Interviewer: How can a small helical binder cover a site where greasy side chains lie among charged ones?

Designer: It has to bury the former without stranding the latter away from water or polar partners. Here the site belongs to an AraC-like DNA-binding protein from Gillisia. Every structure and outcome we discuss is computed, not measured.

Interviewer: The target sequence is: MANKELHIKNMVCDRCILSVREILQRNNIEFLNISLGTIELPNSIDLHQMEELQKEFKKVGFEILSEKNERIVKQIKAIILNEIFQKDSDTHQNLSVILTENLHFDYSHLSSIFSKTEGKSIQKYQNELKVERIKELLEYDELSISEIAHNLGFGSAAYLSTQFKNSTGITPSQYKRSQQGRNTLDAF

The starting 66-residue minibinder is: MMTKAEIVAEYRRMAEEFRRQPPGQTYLARRRAFVARYLNPHDMETRQELLLEMRAVLREERRRMQ

Modelled complex:
Amino acid sequence: MANKELHIKNMVCDRCILSVREILQRNNIEFLNISLGTIELPNSIDLHQMEELQKEFKKVGFEILSEKNERIVKQIKAIILNEIFQKDSDTHQNLSVILTENLHFDYSHLSSIFSKTEGKSIQKYQNELKVERIKELLEYDELSISEIAHNLGFGSAAYLSTQFKNSTGITPSQYKRSQQGRNTLDAF
Amino acid sequence: MMTKAEIVAEYRRMAEEFRRQPPGQTYLARRRAFVARYLNPHDMETRQELLLEMRAVLREERRRMQ
């Protein structure tokens, strides 16, 4: 219950974890876990500790994100996740419209905050989540590739296949066949 | 009544059941009912946490099946 997360800008590689651990230890700050972009703490840290961490992180190219920007990014992620994984709908709105209507900032502002915070674009984040959803839909094999494309807002099955292959290295059909063999062998 | 952990456990059970069955099962219908029953009543933050856990269940199953 007392756990806190710090969100760290530019902490995007595994070697960054070592640097962050060293800084936390040098400042006598306990931590539960360090992952890319996030530090989990057992307790809140005070303003002095936060200022010292921020100074140390900036020296090595990291930055603790402001509470406002962190909240905005969290809201962007929540909206996208709900649109892709919770909504069971054939209707789709443009992502920029959904975000601006829910958050009351223009899209270019949201995009800038998100990319600076996450190290990737909103669109790339959305596509990564769509690929996960496509895998799920292929594994349960109730929809055609065209139906999946329609449900996830791709313009065509061909476009979905291209994006899926770019992300996974194989086509949706190849993925589906690999899961059919795998599921049969693992049935039990 | 159900905790988030219990909801995630129920999803894990459902996902494993349908993953082991041949095509033609009603996974999407069952998942739609699951979301309506267990996720829709919550605020967006809680729904996000549940969806992340559900995604983790699927990734874990894929890793174990590889």
């Amino acid at each position: 219950m007392a756990n806190k997360e710090l969100h760290i800008k530019n902490m995007v590689c595994d070697r960054c974890i070592l640097s962050v651990r060293e800084i936390l230890q040098r400042n006598n700050i306990e931590f539960l876990n360090i992952s890319l972009g996030t530090i989990e703490l057992p307790n809140s840290i005070d303003l002095h500790q936060m200022e010292e961490l921020q100074k140390e992180f900036k020296k090595v190219g990291f930055e603790i994100l402001s509470e406002k920007n962190e909240r905005i990014v969290k809201q962007i992620k929540a909206i996208i996740l709900n649109e892709i994984f919770q909504k069971d709908s054939d209707t789709h709105q443009n992502l920029s419209v959904i975000l601006t209507e829910n958050l009351h900032f223009d899209y270019s502002h949201l995009s800038s905050i998100f990319s600076k915070t996450e190290g990737k674009s909103i669109q790339k984040y959305q596509n990564e989540l769509k690929v996960e959803r496509i895998k799920e839909l292929l594994e349960y094999d109730e929809l055609s590739i065209s139906e999946i494309a329609h449900n996830l807002g791709f313009g065509s099955a061909a476009y979905l296949s291209t994006q899926f292959k770019n992300s996974t290295g194989i086509t949706p059909s190849q993925y589906k066949r690999s899961q059919q063999g795998r599921n049969t062998l693992d049935a039990f | 009544m159900m905790t988030k952990a219990e909801i995630v456990a129920e999803y894990r059970r459902m996902a494993e059941e349908f993953r082991r069955q041949p095509p033609g099962q009603t996974y999407l219908a069952r998942r739609r009912a699951f979301v309506a029953r267990y996720l829709n009543p919550h605020d967006m933050e809680t729904r996000q946490e549940l969806l992340l856990e559900m995604r983790a269940v699927l990734r874990e199953e894929r890793r174990r099946m590889q």

What does the binder edit Met65→Gln do?

Designer: Met65, in helix 3, makes a backbone hydrogen bond with target Arg182. Computed binding stays about level, so the parent, our best design so far, stands. Glutamine only grazes Arg182, suggesting that bond contributes little.

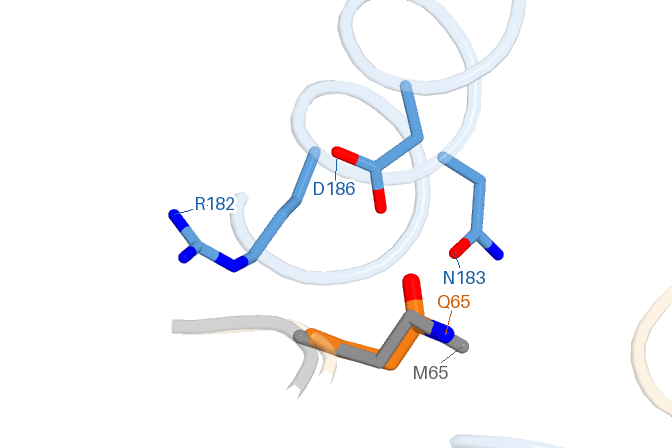
Met65→Gln near target Arg182, with the old side chain gray, the new one orange and target residues blue. Throughout, dashed lines are the polar contacts of just the one model drawn; the text counts only contacts that most of the models share.

Interviewer: What about Leu28→Arg/Ala29→Arg, in helix 2?

Designer: Leu28 nestles against target Leu137, Glu142 and Leu143, with a backbone hydrogen bond to Glu142; Ala29 has no lasting contact. The pair is predicted to weaken binding greatly and is dropped. No reliable bound structure emerges, and this trial cannot apportion the blame.

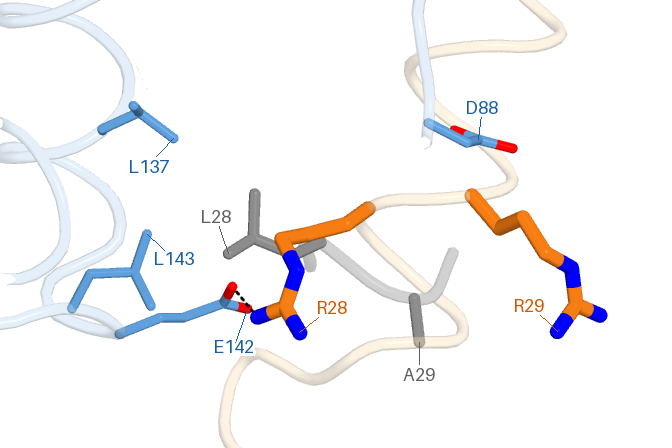
Leu28→Arg/Ala29→Arg with target Asp88, Leu137, Glu142 and Leu143.

Interviewer: And Leu28→Phe/Arg64→Lys?

Designer: Leu28 occupies that same patch, while Arg64, in helix 3, brushes target Arg182. This variant is far inferior by the score, and its placement is uncertain. Phenylalanine may be too bulky, though neither edit is tested alone.

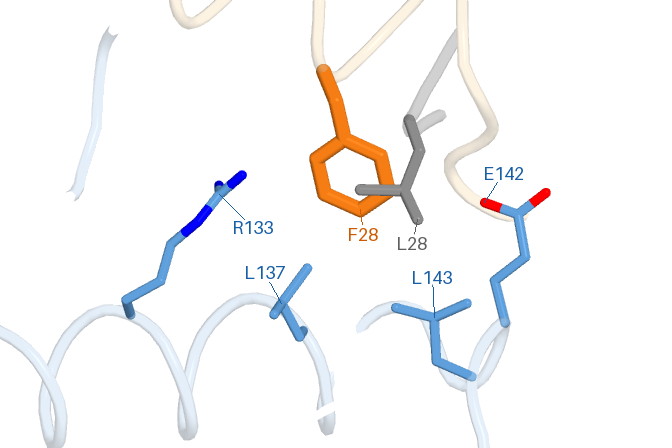
Leu28→Phe with target Arg133, Leu137, Glu142 and Leu143.

Interviewer: How does Arg47→Gln fare?

Designer: Arg47, in helix 3, hydrogen-bonds to target Asn82 and Gln86. Predicted binding hardly moves, and the parent stays. Glutamine keeps the Gln86 bond, so the one to Asn82 looks dispensable.

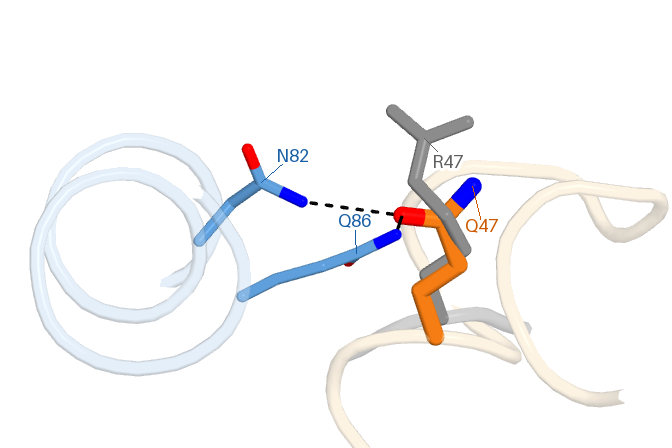
Arg47→Gln beside target Asn82 and Gln86.

Interviewer: What happens with Tyr11→Arg?

Designer: Tyr11 reaches from helix 1 to hydrogen-bond with target Glu136. Computed binding goes down sharply, so tyrosine stays. Arginine might seem a natural partner for glutamate, but the variant has no dependable bound arrangement. Perhaps the rigid ring positions the bond or supports the binder's fold.

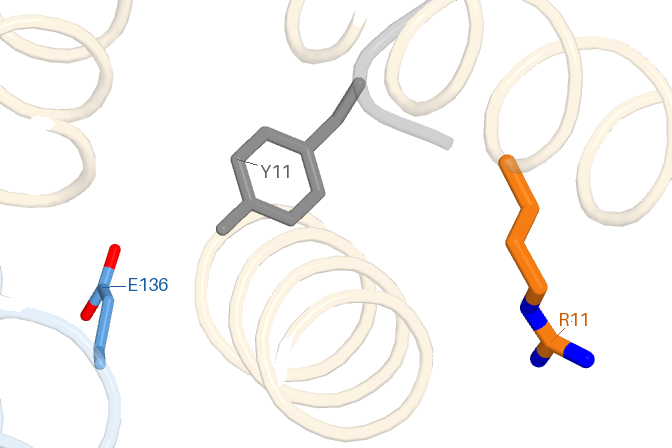
Tyr11→Arg, laid onto the parent's pose, near target Glu136.

Interviewer: And Leu58→Ala?

Designer: Leu58, in helix 3, rests against target Glu136. The edit is predicted to destabilize the complex and is discarded. The new contacts are uncertain, but alanine probably leaves a gap beside the glutamate's carbon chain.

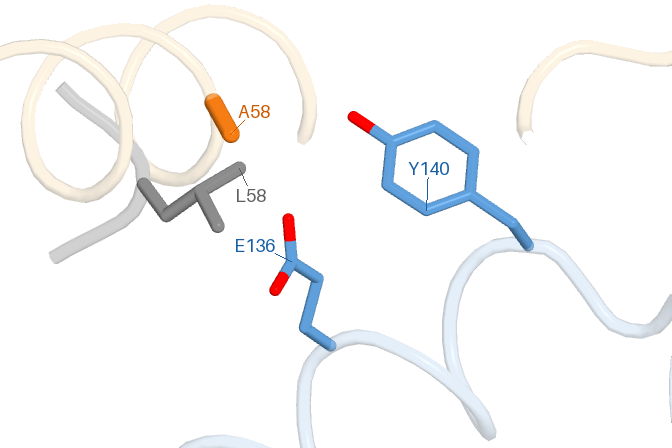
Leu58→Ala with target Glu136 and Tyr140.

Interviewer: What does Leu28→Arg do by itself?

Designer: It again replaces the leucine lying against target Leu137, Glu142 and Leu143. The result is far inferior to the parent by the score, with no trustworthy placement. The earlier loss therefore doesn't require Ala29→Arg. With the phenylalanine variant, this suggests the patch prefers a nonpolar side chain of modest size.

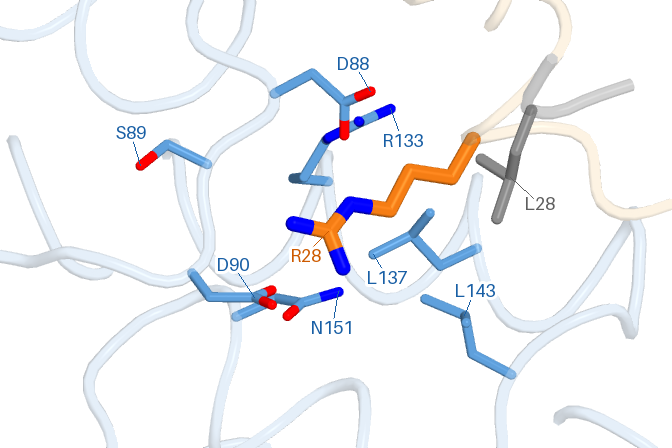
Leu28→Arg, laid onto the parent's pose, near target Asp88, Arg133, Leu137 and Leu143.

Interviewer: How about Arg55→Leu?

Designer: Arg55, in helix 3, lies against target Leu81 and Phe85 and forms a salt bridge with Glu132. Computed binding goes up, making this the parent. Leucine contacts Phe85 and Glu132. Elsewhere, binder Met65 settles against target Arg182, and binder Arg62 approaches the like-charged target Lys135. A hydrocarbon beside the Phe85 ring plausibly repays the lost salt bridge, since it costs less to remove from water.

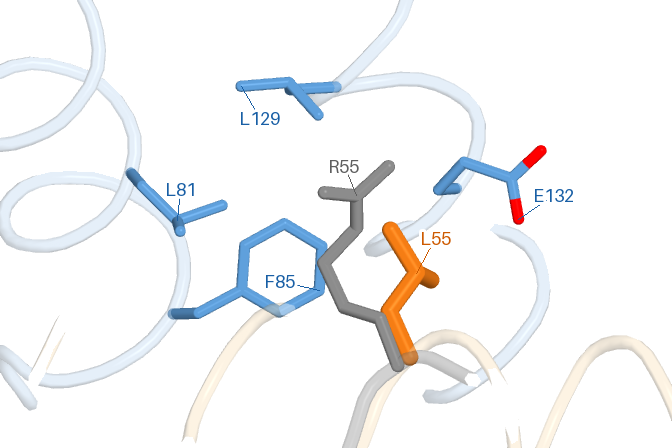
Arg55→Leu among target Leu81, Phe85, Leu129 and Glu132.

Interviewer: And Arg59→Ala, a helical turn along?

Designer: Arg59 leans on target Glu132 and pairs with its charge. The score is essentially unchanged, so the parent keeps arginine. Alanine makes no steady contact, and binder Leu55 also loses touch with Glu132, suggesting these contacts add little.

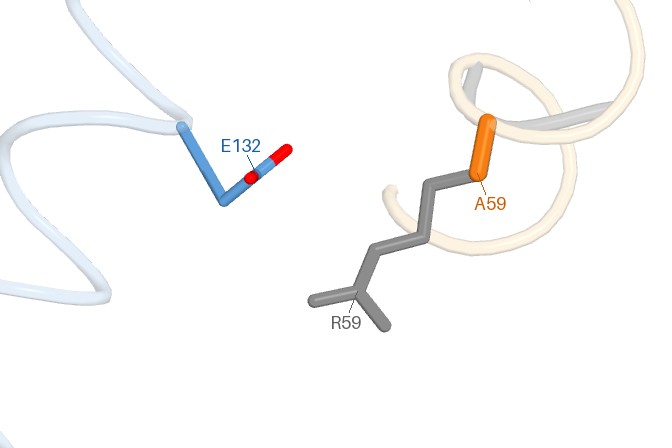
Arg59→Ala near target Glu132.

Interviewer: What comes of Glu61→His?

Designer: Glu61, in helix 3, has a backbone hydrogen bond with target Arg182. The edit is predicted to strengthen binding and is carried forward. Histidine has no persistent target contact, while binder Thr26 trades packing against target Glu142 for a backbone hydrogen bond. These contacts don't clearly explain the gain.

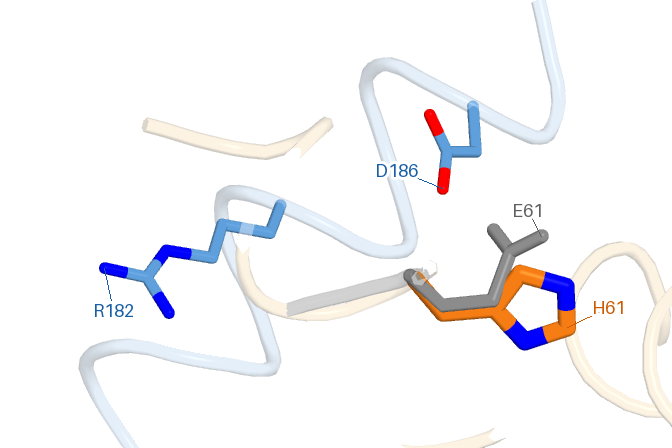
Glu61→His with target Arg182 and Asp186.

Interviewer: And Phe18→Gln/Arg20→His, in helix 1?

Designer: Phe18 sits against target Tyr140, and Arg20 skims target Asp186 and Ala187. The pair is superior by the score, so both join the parent. Gln18 still meets Tyr140, His20 has no regular partner, and binder Thr26 reverts from hydrogen bonding to packing against target Glu142. An aromatic ring seems unnecessary at position 18, but neither edit can take individual credit.

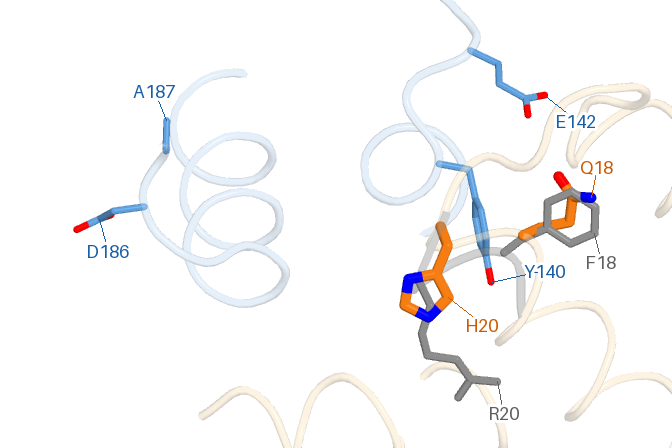
Phe18→Gln/Arg20→His with target Tyr140, Glu142, Asp186 and Ala187.

Interviewer: What does Ala15→Leu do?

Designer: Ala15, also in helix 1, makes a backbone hydrogen bond with target Tyr140. Computed binding goes down, and alanine stays. Leucine scarcely meets Tyr140. Binder Arg19 loses its packing against that ring, as does binder Leu28 against target Leu137, although binder Gln66 gains some against target Arg182. The larger side chain may nudge helix 1 away from the target.

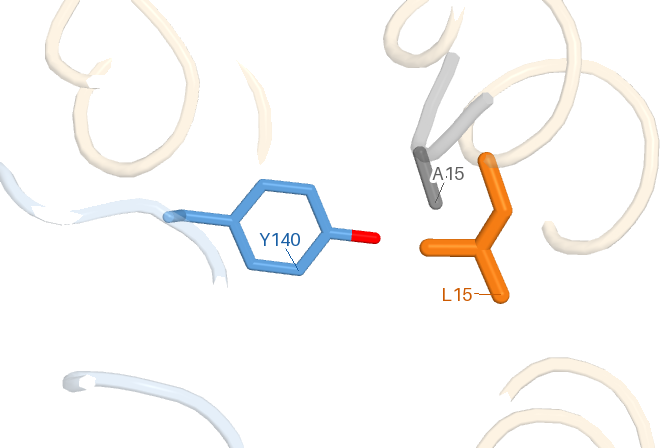
Ala15→Leu beside target Tyr140.

Interviewer: How does Arg31→Pro fare?

Designer: From helix 2, Arg31 hydrogen-bonds to the target's Phe85 backbone and forms a salt bridge with its Glu136, despite target Arg133 nearby. Proline is predicted to destabilize the complex severely and is rejected. No credible binding position results. Proline can make neither interaction and tends to break helices, so either effect could be responsible.

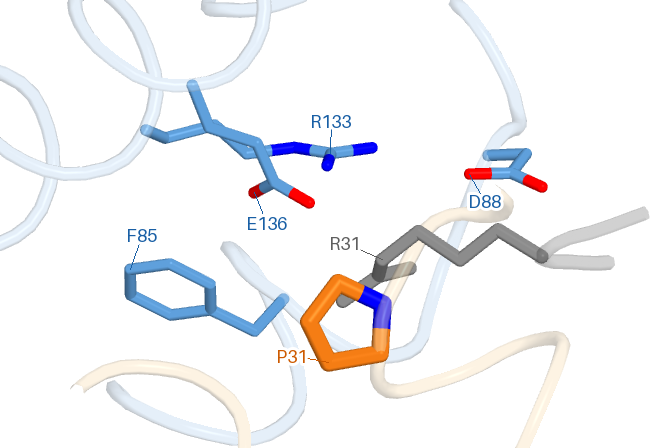
Arg31→Pro, laid onto the parent's pose, with target Phe85, Asp88, Arg133 and Glu136.

Interviewer: What about Gln66→Ser?

Designer: Gln66, at the binder's tip, makes only glancing contact with target Arg182. The variant roughly ties the parent by the score and isn't adopted. Serine's contact is just as faint, as one might expect of a loose chain end.

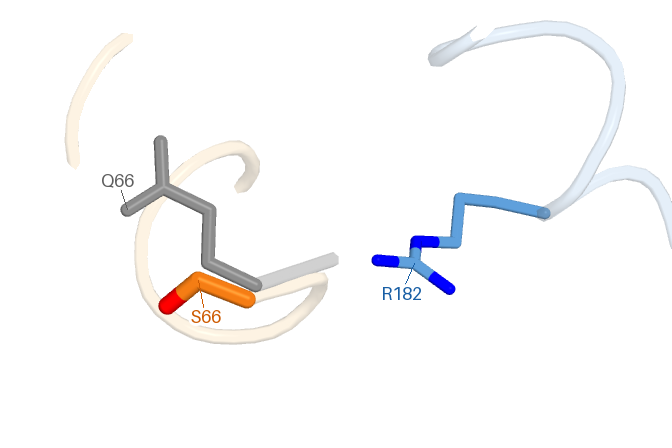
Gln66→Ser near target Arg182.

Interviewer: And Met65→Arg?

Designer: In this parent, Met65 rests against target Arg182. The edit is predicted to weaken binding, so methionine remains. Arginine keeps that contact and adds a hydrogen bond to target Gln179. Repulsion between the arginines may outweigh the new bond, which fits neutral glutamine being tolerated here in the starting design.

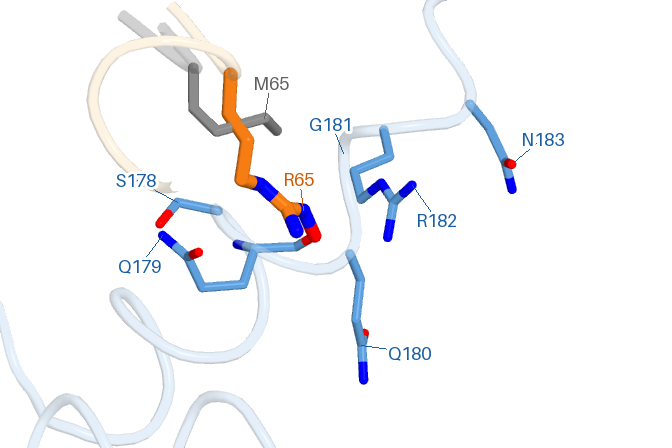
Met65→Arg with target Gln179, Arg182 and Asn183.

Interviewer: Which design comes out best overall?

Designer: The one carrying Phe18→Gln/Arg20→His/Arg55→Leu/Glu61→His. It is far superior to the start by the score, and its interface is confidently predicted. Its sequence is: MMTKAEIVAEYRRMAEEQRHQPPGQTYLARRRAFVARYLNPHDMETRQELLLEMLAVLREHRRRMQ

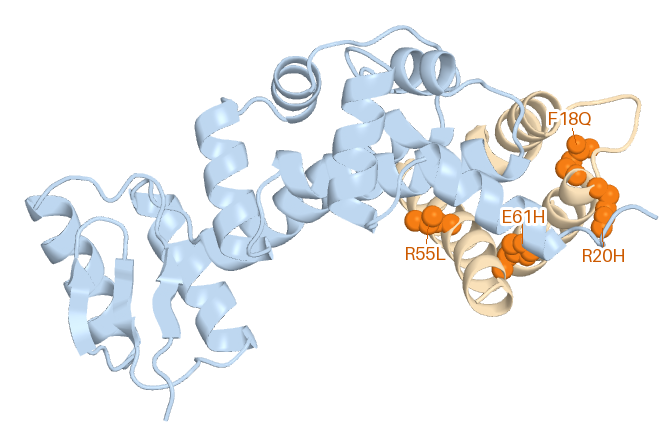
The final complex, with the target pale blue, the binder pale orange and side chains that differ from the start as orange spheres.

Interviewer: So what does this target want from a binder?

Designer: The predictions favor leucine at two nonpolar patches: binder position 28 against target Leu137 and Leu143, and position 55 against target Phe85. Around target Glu136, they favor keeping the binder's Arg31 for a salt bridge and Leu58 for packing. Tyrosine is preferred to arginine at binder position 11, though its starting hydrogen bond isn't evident in the final model. Beside target Tyr140, small Ala15 suits the binder, and glutamine serves at 18, tested only alongside His20. Histidine is favored over glutamate at 61, for unclear reasons.

Binder positions 47, 59 and 66 tolerate the shorter side chains tried. The predictions argue against arginine at 11, 28 or 65, extra bulk at 15 and probably 28, trimming 58, and proline at 31. Although the site is rich in glutamates, positive charge appears useful only where its immediate neighbors suit it.